# A nanobody against a bacterial ABM domain-containing protein

The starting design was a 125-residue nanobody sitting against a largely helical surface of its target, a bacterial ABM domain-containing protein. Nothing here was measured; every structure and outcome is a prediction.

Target sequence: MSEYFAIVSFELNDKNLLNDWKVFSKEIDEDISQADGFISRDSGIDENGKVYCLVKWQSEAHQQNFRKQLEANENWPKTMERFGTIANMSTMTPNNLEVL

Starting nanobody: QVQLVETGGGLVQPGGSLRLSCTASGFSLDDYAMNWVRQAPGKGLEWLSGIMRVFGLSYYADSVKGRFTISRDNAKNTLYLQMNSLQPDDTAVYFCAKGPRDSPNAFDPRGFDIWGQGTQVTVSS

Co-folded model of the target and the binder:
């Protein structure tokens, strides 16, 4: 099975929210660290202020199962609401890659 | 002012079940990672299970996976541990514990900052 990158990018609702994102992103790191098939996560920001999150999984199936668990959890609406206070959700762009 | 209180421990026969409860005061459980940890006689702390705060997903130590289920009731501000198929090796004091806000090792009990008093579980015929 090939390893898999789940990559998402988005713009912040406001430049002043970068520190709020750093806090939230660290909390996400803590939550995801024990997920089945998780390898690594990093978040970065480019010169234009666009945020990227890069999550490496042991396989596409592991990532898909994780996504399914998230969406079924009762916390999901609260998590998405918090995400939306920081991230411009209309700019959220996935770019998923099979690792060569 | 902040407090965790475990209840539900006791004596049970091998193969039996117990449900532990942990009620929080002074903070909301769903704002923090919440954990169950046990300490068998003469042994160190063993992390068993946790619910994470952002996604609300539950994780388990291999020793209890499939037998124990962590859950919480946010309306009652209470954490639960359903323990099935109990064996004598499960005999221990069981604690609930709150993870700190910024923990680099979410499942290391040495980093947990608020603990309950513990409840004794004894599995014996």
């Amino acid at each position: 099975m090939s390893e898999y990158f789940a990559i998402v990018s988005f713009e912040l609702n406001d430049k002043n929210l970068l520190n709020d994102w750093k806090v939230f992103s660290k909390e996400i790191d803590e939550d995801i660290s024990q997920a089945d098939g998780f390898i690594s996560r990093d978040s970065g920001i480019d010169e234009n202020g666009k945020v990227y999150c890069l999550v490496k999984w042991q396989s596409e199936a592991h990532q898909q199962n994780f996504r399914k668990q998230l969406e079924a959890n009762e916390n999901w609406p609260k998590t998405m609401e918090r995400f939306g206070t920081i991230a411009n959700m209309s700019t959220m762009t996935p770019n998923n890659l099979e690792v060569l | 002012q902040v407090q965790l209180v475990e209840t539900g421990g006791g004596l049970v026969q091998p193969g039996g079940s117990l449900r532990l409860s942990c009620t929080a005061s002074g903070f909301s459980l769903d704002d923090y990672a919440m954990n169950w940890v046990r300490q068998a006689p003469g042994k160190g702390l063993e992390w068993l299970s946790g619910i994470m705060r952002v996604f609300g997903l539950s994780y388990y130590a291999d020793s209890v996976k499939g037998r124990f289920t962590i859950s919480r009731d946010n309306a009652k501000n209470t954490l639960y541990l359903q323990m099935n198929s109990l064996q004598p090796d499960d005999t221990a004091v069981y604690f609930c514990a709150k993870g700190p806000r910024d923990s680099p090792n979410a499942f290391d009990p040495r980093g947990f900052d608020i603990w309950g008093q513990g409840t004794q579980v004894t599995v014996s015929s």

Numbering runs sequentially along each chain, not by an antibody scheme. CDR2 made most of the contact, laying Val54, Phe55 and Leu57 across a hydrophobic patch formed by target Phe24, Ile28, Phe66 and Leu70, while its backbone hydrogen-bonded to target Asp31, Asn73, Asn75 and Thr79. Around this patch, binder Arg53 and Arg101 paired with target glutamates, and the binder's Asp30 and Asp31 with target Lys78.

## Round 1: p.Phe55Gln and p.Ser103Arg

Binder Phe55 lay against target Ile28, Asp31, Phe66, Leu70 and Thr79, and in CDR3 the Ser103 backbone bonded to target Glu30. The pair scored far below the start, with no reliable pose. Burying a polar amide in place of the ring was plausibly costly, though the arginine may have contributed.

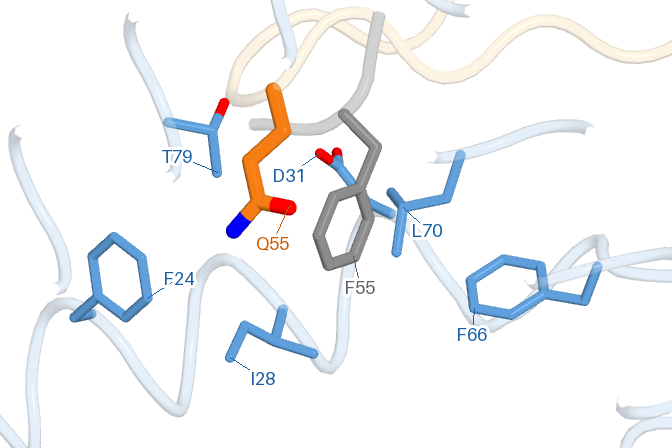
Binder p.Phe55Gln beside target Ile28, Phe66 and Leu70, with the old side chain gray, the new one orange and target residues blue. These views use one predicted model apiece and draw its polar contacts as dashes; some don't hold up in repeat predictions, and the text doesn't count them.

## Round 2: p.Phe55Leu and p.Gly56Thr

The same ring became leucine, alongside a change at Gly56, whose backbone bonded to target Asn73. Predicted affinity decreased sharply, and the binder could not be placed with confidence. Leucine may have underfilled the patch, or threonine may have strained the loop.

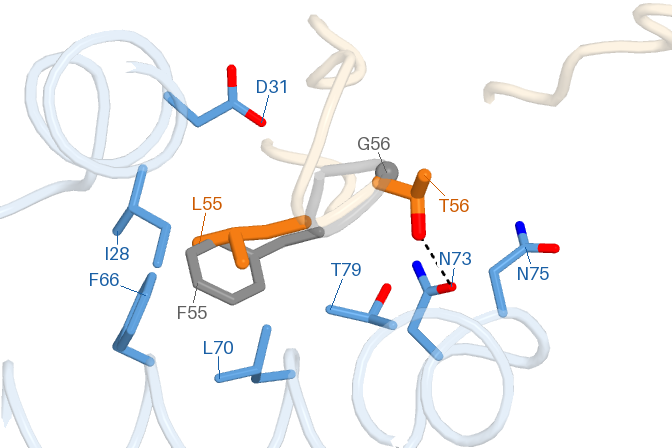
Binder p.Phe55Leu and p.Gly56Thr near target Phe66, Leu70 and Asn73.

## Round 3: p.Met52Asn and p.Leu57Thr

In CDR2, Met52 rested on target Asp31, and Leu57 on target Phe66, Gln69 and Leu70. The combination was computed to be strongly unfavorable, so the start remained the current lead. No dependable pose emerged to show which of the two polar replacements mattered.

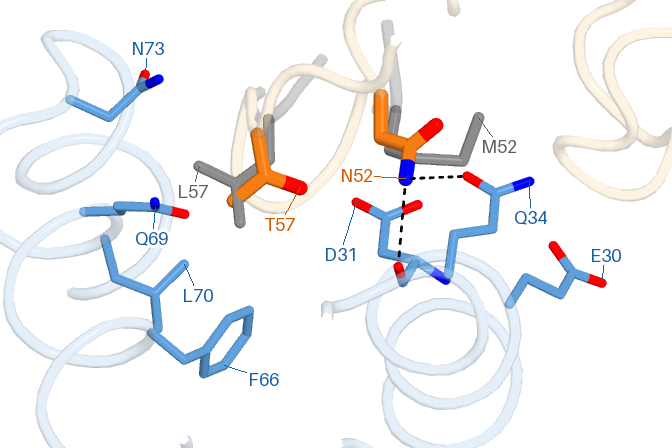
Binder p.Met52Asn and p.Leu57Thr with target Asp31, Phe66, Gln69 and Leu70.

## Round 4: p.Met52Asn

Binder Met52, against target Asp31, was now mutated alone. The design scored above the start and became the current lead. Asn52 kept that packing and added a hydrogen bond to the target Asp31 backbone, while binder Phe55 reached target Ile32. A short amide apparently suited this polar spot, which pointed to Thr57 as the liability in round 3.

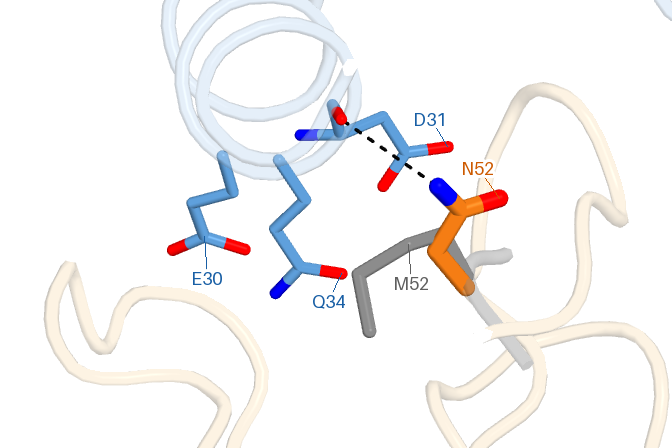
Binder p.Met52Asn beside target Glu30, Asp31 and Gln34.

## Round 5: p.Arg53Trp and p.Leu57Trp

Binder Arg53 formed salt bridges with target Glu27 and Glu30, while Leu57 covered target Phe66, Gln69, Leu70 and Asn73. The two tryptophans were predicted to diminish binding greatly. The pose was uncertain, leaving excess bulk and lost charge pairing as possible causes.

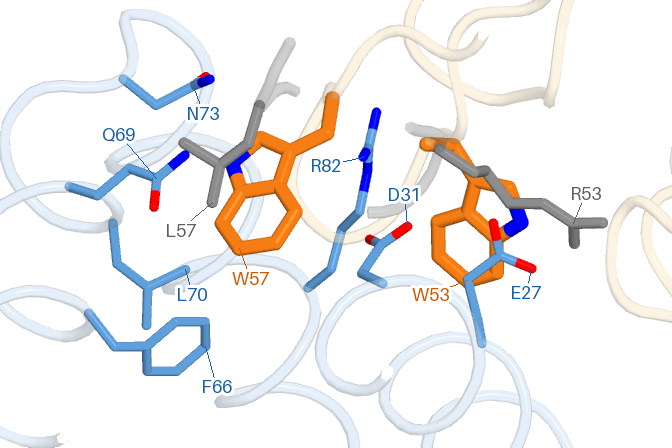
Binder p.Arg53Trp and p.Leu57Trp with target Glu27, Phe66 and Leu70.

## Round 6: p.Asp30Arg and p.Leu57Phe

In CDR1, Asp30 paired with target Lys78; binder Leu57 lay on the patch around target Phe66. The variant scored level with the current lead and was not kept. Phe57 retained the leucine's partners, suggesting that a modest ring fitted, though binder Phe55 lost target Ile28 and Thr79. Arg30 packed against target Lys78 and made a backbone hydrogen bond to it, perhaps offsetting their charge repulsion.

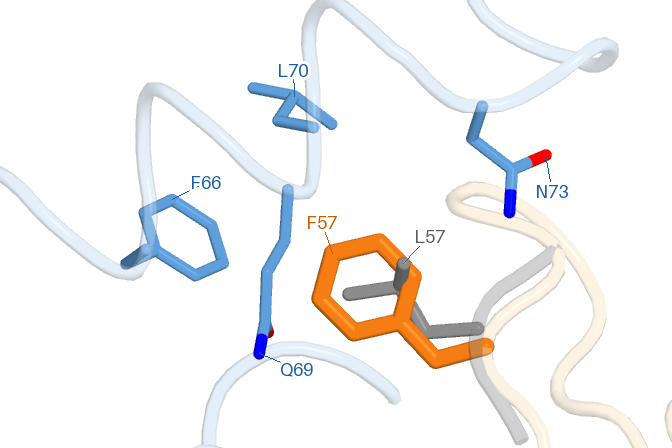
Binder p.Leu57Phe against target Phe66, Gln69, Leu70 and Asn73.

## Round 7: p.Gly56Ala and p.Leu57Val

Binder Gly56, bonded to target Asn73, gained a methyl group, and Leu57, over target Phe66 and Leu70, was shortened. The modelled interface deteriorated. Ala56 kept the backbone bond and touched target Asn75, but Val57 reached only target Gln69, and binder Asp31 lost its bridge to target Lys78. Valine was probably too short, although its effect was not isolated.

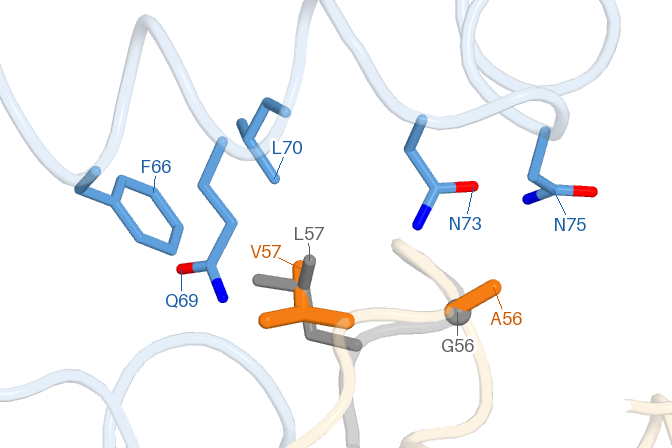
Binder p.Gly56Ala and p.Leu57Val near target Phe66, Gln69 and Asn75.

## Round 8: p.Val54Leu and p.Asp102Gly

Binder Val54 contacted target Phe24, Glu27 and Asp31, whereas Asp102 in CDR3 only grazed target Glu30. Predicted affinity increased, and both mutations joined the current lead. Leu54 traded packing against target Asp31 for Ile28 and Thr79 while keeping its backbone bonds; Gly102 made little contact. Fuller hydrophobic packing, removal of an acid near target Glu30, or both could explain the gain.

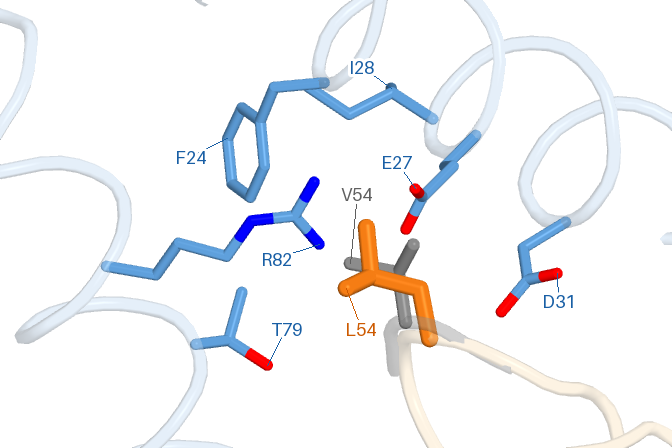
Binder p.Val54Leu among target Phe24, Glu27, Ile28 and Thr79.

## Round 9: p.Asn52Met and p.Leu54Val

Two binder residues reverted: Asn52, by now hydrogen-bonded to target Gln34, and Leu54, which reached target Ile28 and Thr79. The result scored below the current lead. All those contacts disappeared. This agreed with round 4, but since methionine alone could account for a drop, leucine's share stayed unresolved.

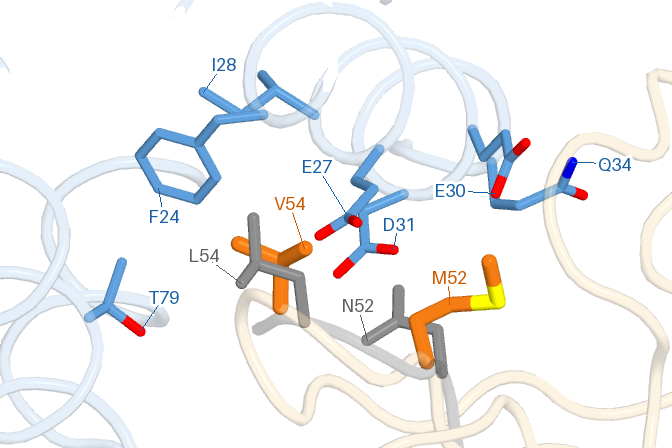
Binder p.Asn52Met and p.Leu54Val with target Ile28, Asp31, Gln34 and Thr79.

## Round 10: p.Ser28Thr and p.Asn52Thr

Ser28 in CDR1 had no consistent partner, while binder Asn52 engaged target Asp31 and Gln34. The pair was computed to be highly unfavorable. Thr28 stayed off the target, and Thr52 bonded to target Asp31 but not Gln34. Binder Leu54 lost its bond to target Asn75, and Phe55 lost target Ile32 and Phe66, so branching at position 52 may have displaced the loop.

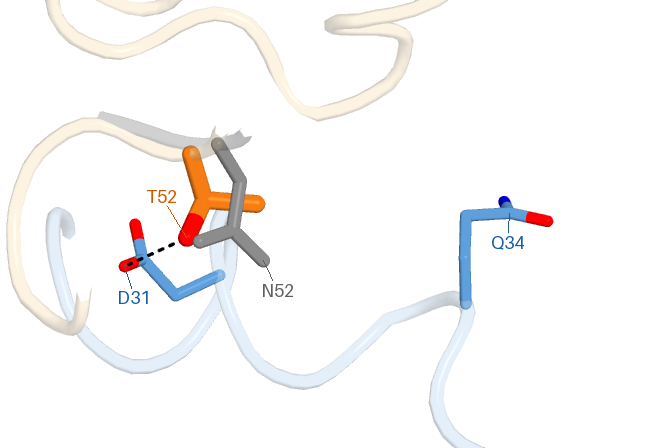
Binder p.Asn52Thr beside target Asp31 and Gln34.

## Round 11: p.Tyr59Thr

Further along CDR2, Tyr59 lay over target Gln34 and Ala35. Threonine was predicted to diminish binding. It merely brushed Gln34, and although other CDR2 contacts formed, binder Leu57 lost target Gln69 and Asn73. The ring's reach seemed to help seat this side of the loop.

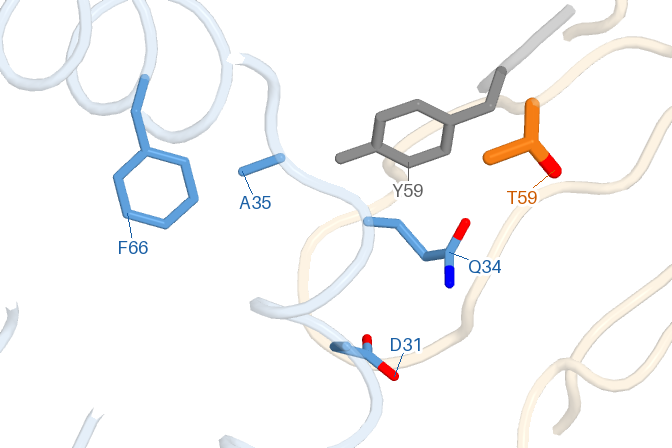
Binder p.Tyr59Thr near target Gln34 and Ala35.

## Round 12: p.Gly56Ser and p.Leu57Ser

Serines replaced binder Gly56, bonded to target Asn73, and Leu57, which covered target Phe66 and Leu70. Predicted affinity decreased steeply, and no convincing pose remained. As in round 3, a small polar residue at 57 probably left the hydrophobic surface poorly covered; losing glycine may have added to the cost.

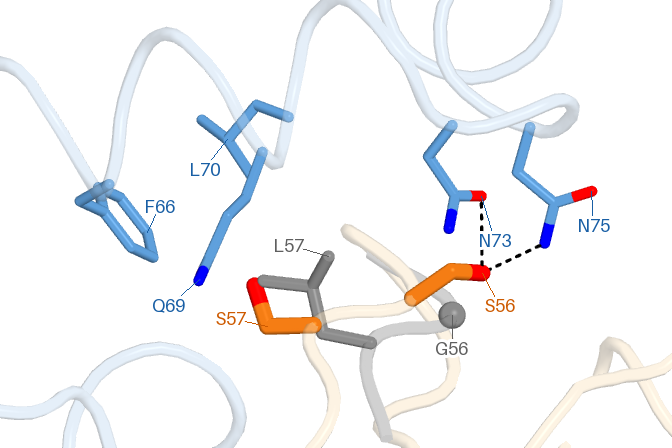
Binder p.Gly56Ser and p.Leu57Ser with target Phe66, Leu70 and Asn73.

## Round 13: p.Gly56Tyr

Binder Gly56, with its backbone bond to target Asn73, was changed by itself. The variant scored below the current lead. Tyr56 kept the bond and leaned on target Asn75, but binder Asn52, Leu54 and Leu57 lost contacts with target Gln34, Asn75 and Asn73, respectively. Glycine likely permitted a loop shape that served its neighbors.

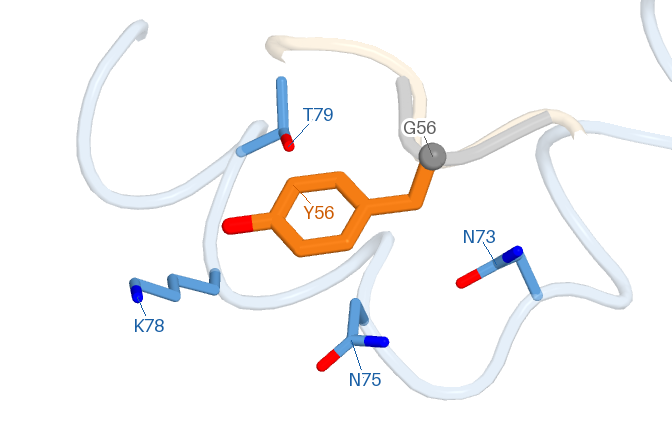
Binder p.Gly56Tyr beside target Asn73 and Asn75.

## Round 14: p.Asp30Glu and p.Arg53His

In the current lead, binder Asp30 scarcely reached target Lys78, and Arg53 retained only a backbone bond to target Asp31. The modelled interface improved, and both mutations were carried forward. Binder Glu30 formed a salt bridge with Lys78, His53 packed against and hydrogen-bonded to target Glu27, and binder Arg101 gained bridges to target Glu27 and Glu30. The longer acid may have reached better, while the compact histidine may have made room for Arg101.

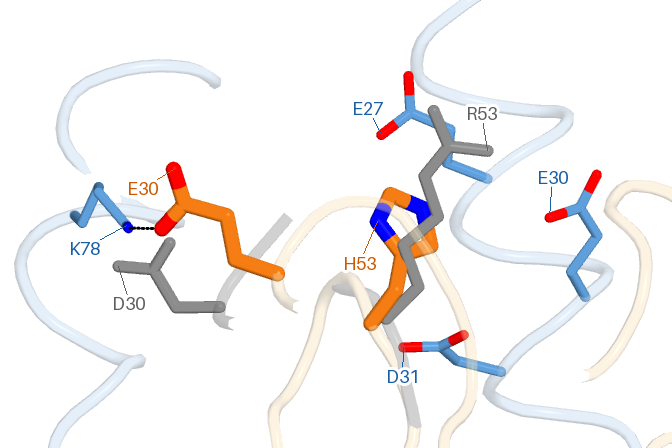
Binder p.Asp30Glu and p.Arg53His with target Glu27, Glu30, Asp31 and Lys78.

## Round 15: p.Arg101Gln

This mutation removed the CDR3 charge that paired with target Glu27 and Glu30. It was computed to be unfavorable. Gln101 found no lasting contact, suggesting that the acidic patch needed arginine's charge, length or both.

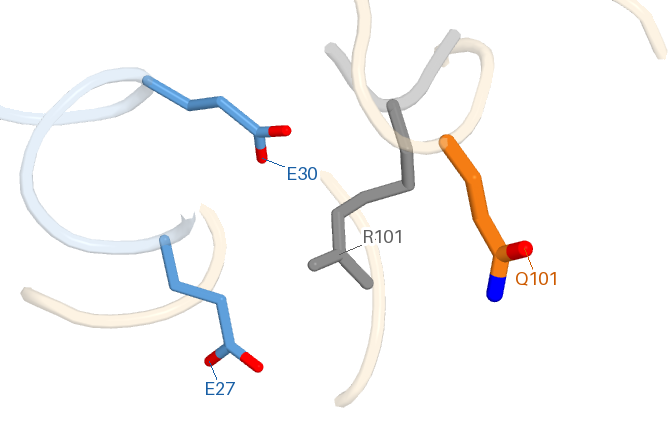
Binder p.Arg101Gln near target Glu27 and Glu30.

## Round 16: p.Ser103Leu and p.Ala106Val

In CDR3, Ser103 no longer had a stable partner, and Ala106 just skimmed target Gln34. Together the mutations were predicted to boost binding, and they entered the current lead. Leu103 and Val106 only grazed target Glu30 and Gln34, respectively, while binder His53 gained a backbone bond to target Asp31. The side-chain contacts did not explain the gain.

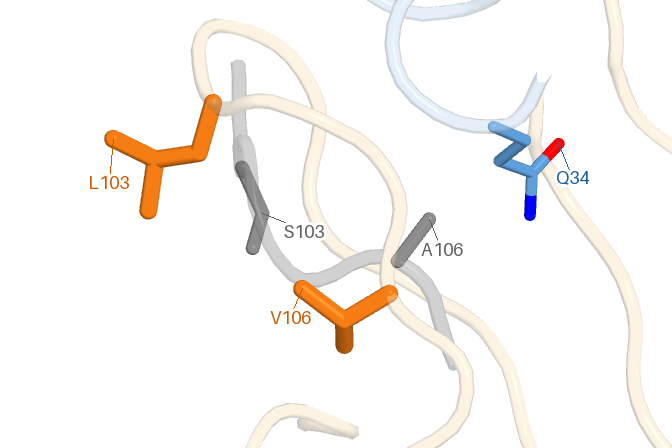
Binder p.Ser103Leu and p.Ala106Val with target Gln34.

## Round 17: p.Arg101Tyr and p.Gly102Val

Binder Arg101 bridged target Glu27 and Glu30, and the Gly102 backbone bonded to the latter. The modelled interface deteriorated markedly. Tyr101 rested on target Glu30 and Ser33, the Val102 backbone bonded to target Gln34, and binder Phe107 lost its packing there. Losing the salt bridges probably hurt again, perhaps compounded by a shift in CDR3.

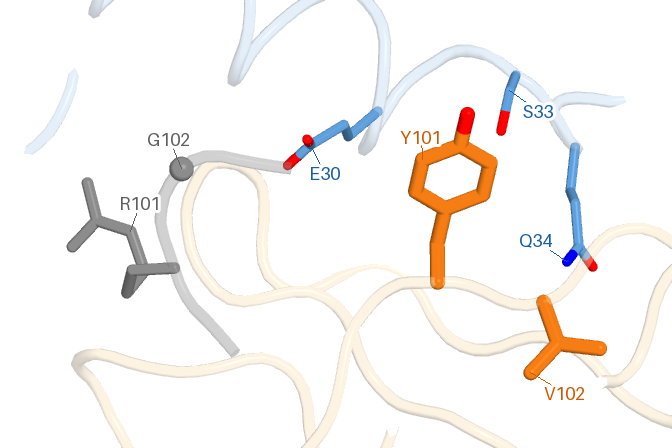
Binder p.Arg101Tyr and p.Gly102Val near target Glu30, Ser33 and Gln34, with the old binder laid onto the new pose.

## Round 18: p.Leu54Tyr and p.Gly102Tyr

Binder Leu54 nestled among target Phe24, Glu27, Ile28 and Thr79, while Gly102 held its backbone bond to target Glu30. The double tyrosine scored far below the current lead and gave no trustworthy pose. Crowding at either site was a plausible cause.

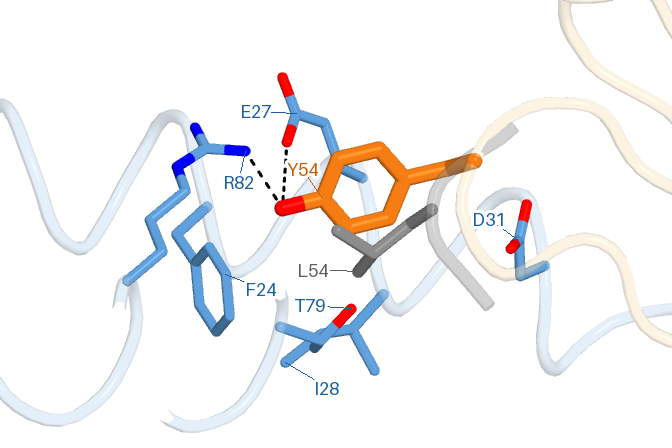
Binder p.Leu54Tyr among target Phe24, Ile28 and Thr79.

## The final design and what the target wants

The best design came from round 16 and scored far above the start, with a confidently predicted interface. It carried p.Asp30Glu, p.Met52Asn, p.Arg53His, p.Val54Leu, p.Asp102Gly, p.Ser103Leu and p.Ala106Val. Its unchanged Asn105 also engaged target Glu30, Asp31, Ser33 and Gln34.

Final nanobody: QVQLVETGGGLVQPGGSLRLSCTASGFSLEDYAMNWVRQAPGKGLEWLSGINHLFGLSYYADSVKGRFTISRDNAKNTLYLQMNSLQPDDTAVYFCAKGPRGLPNVFDPRGFDIWGQGTQVTVSS

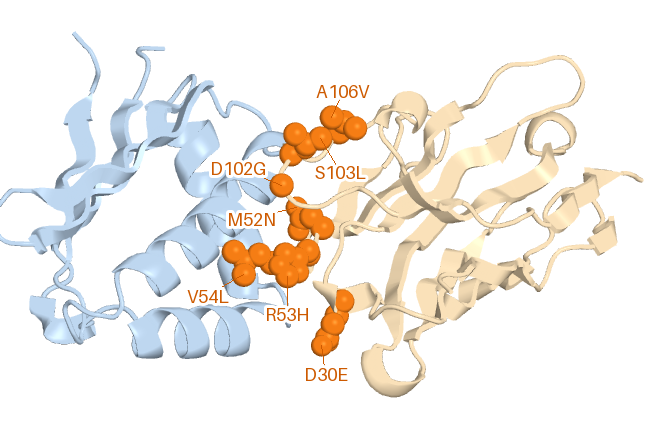
The final complex, with the target pale blue, the binder pale orange and side chains that differ from the start as orange spheres.

The predictions favored a hydrophobic CDR2 core over target Phe24, Ile28, Phe66 and Leu70: leucine at binder position 54, phenylalanine at 55, and leucine, or possibly phenylalanine, at 57. Single mutations supported a hydrogen-bonding asparagine at 52, glycine at 56, tyrosine at 59, and arginine at 101 facing target Glu27 and Glu30. Binder Glu30 with His53, Leu54 with Gly102, and Leu103 with Val106 were favored as pairs, without individual credit.

The changes to avoid, on these predictions, were adding a side chain at 56, shortening 59 and neutralizing 101. Paired mutations also argued, less directly, against small or polar residues at 55 and 57, threonine at 52, and bulky aromatics such as tryptophan at 53 and 57 or tyrosine at 54 and 102.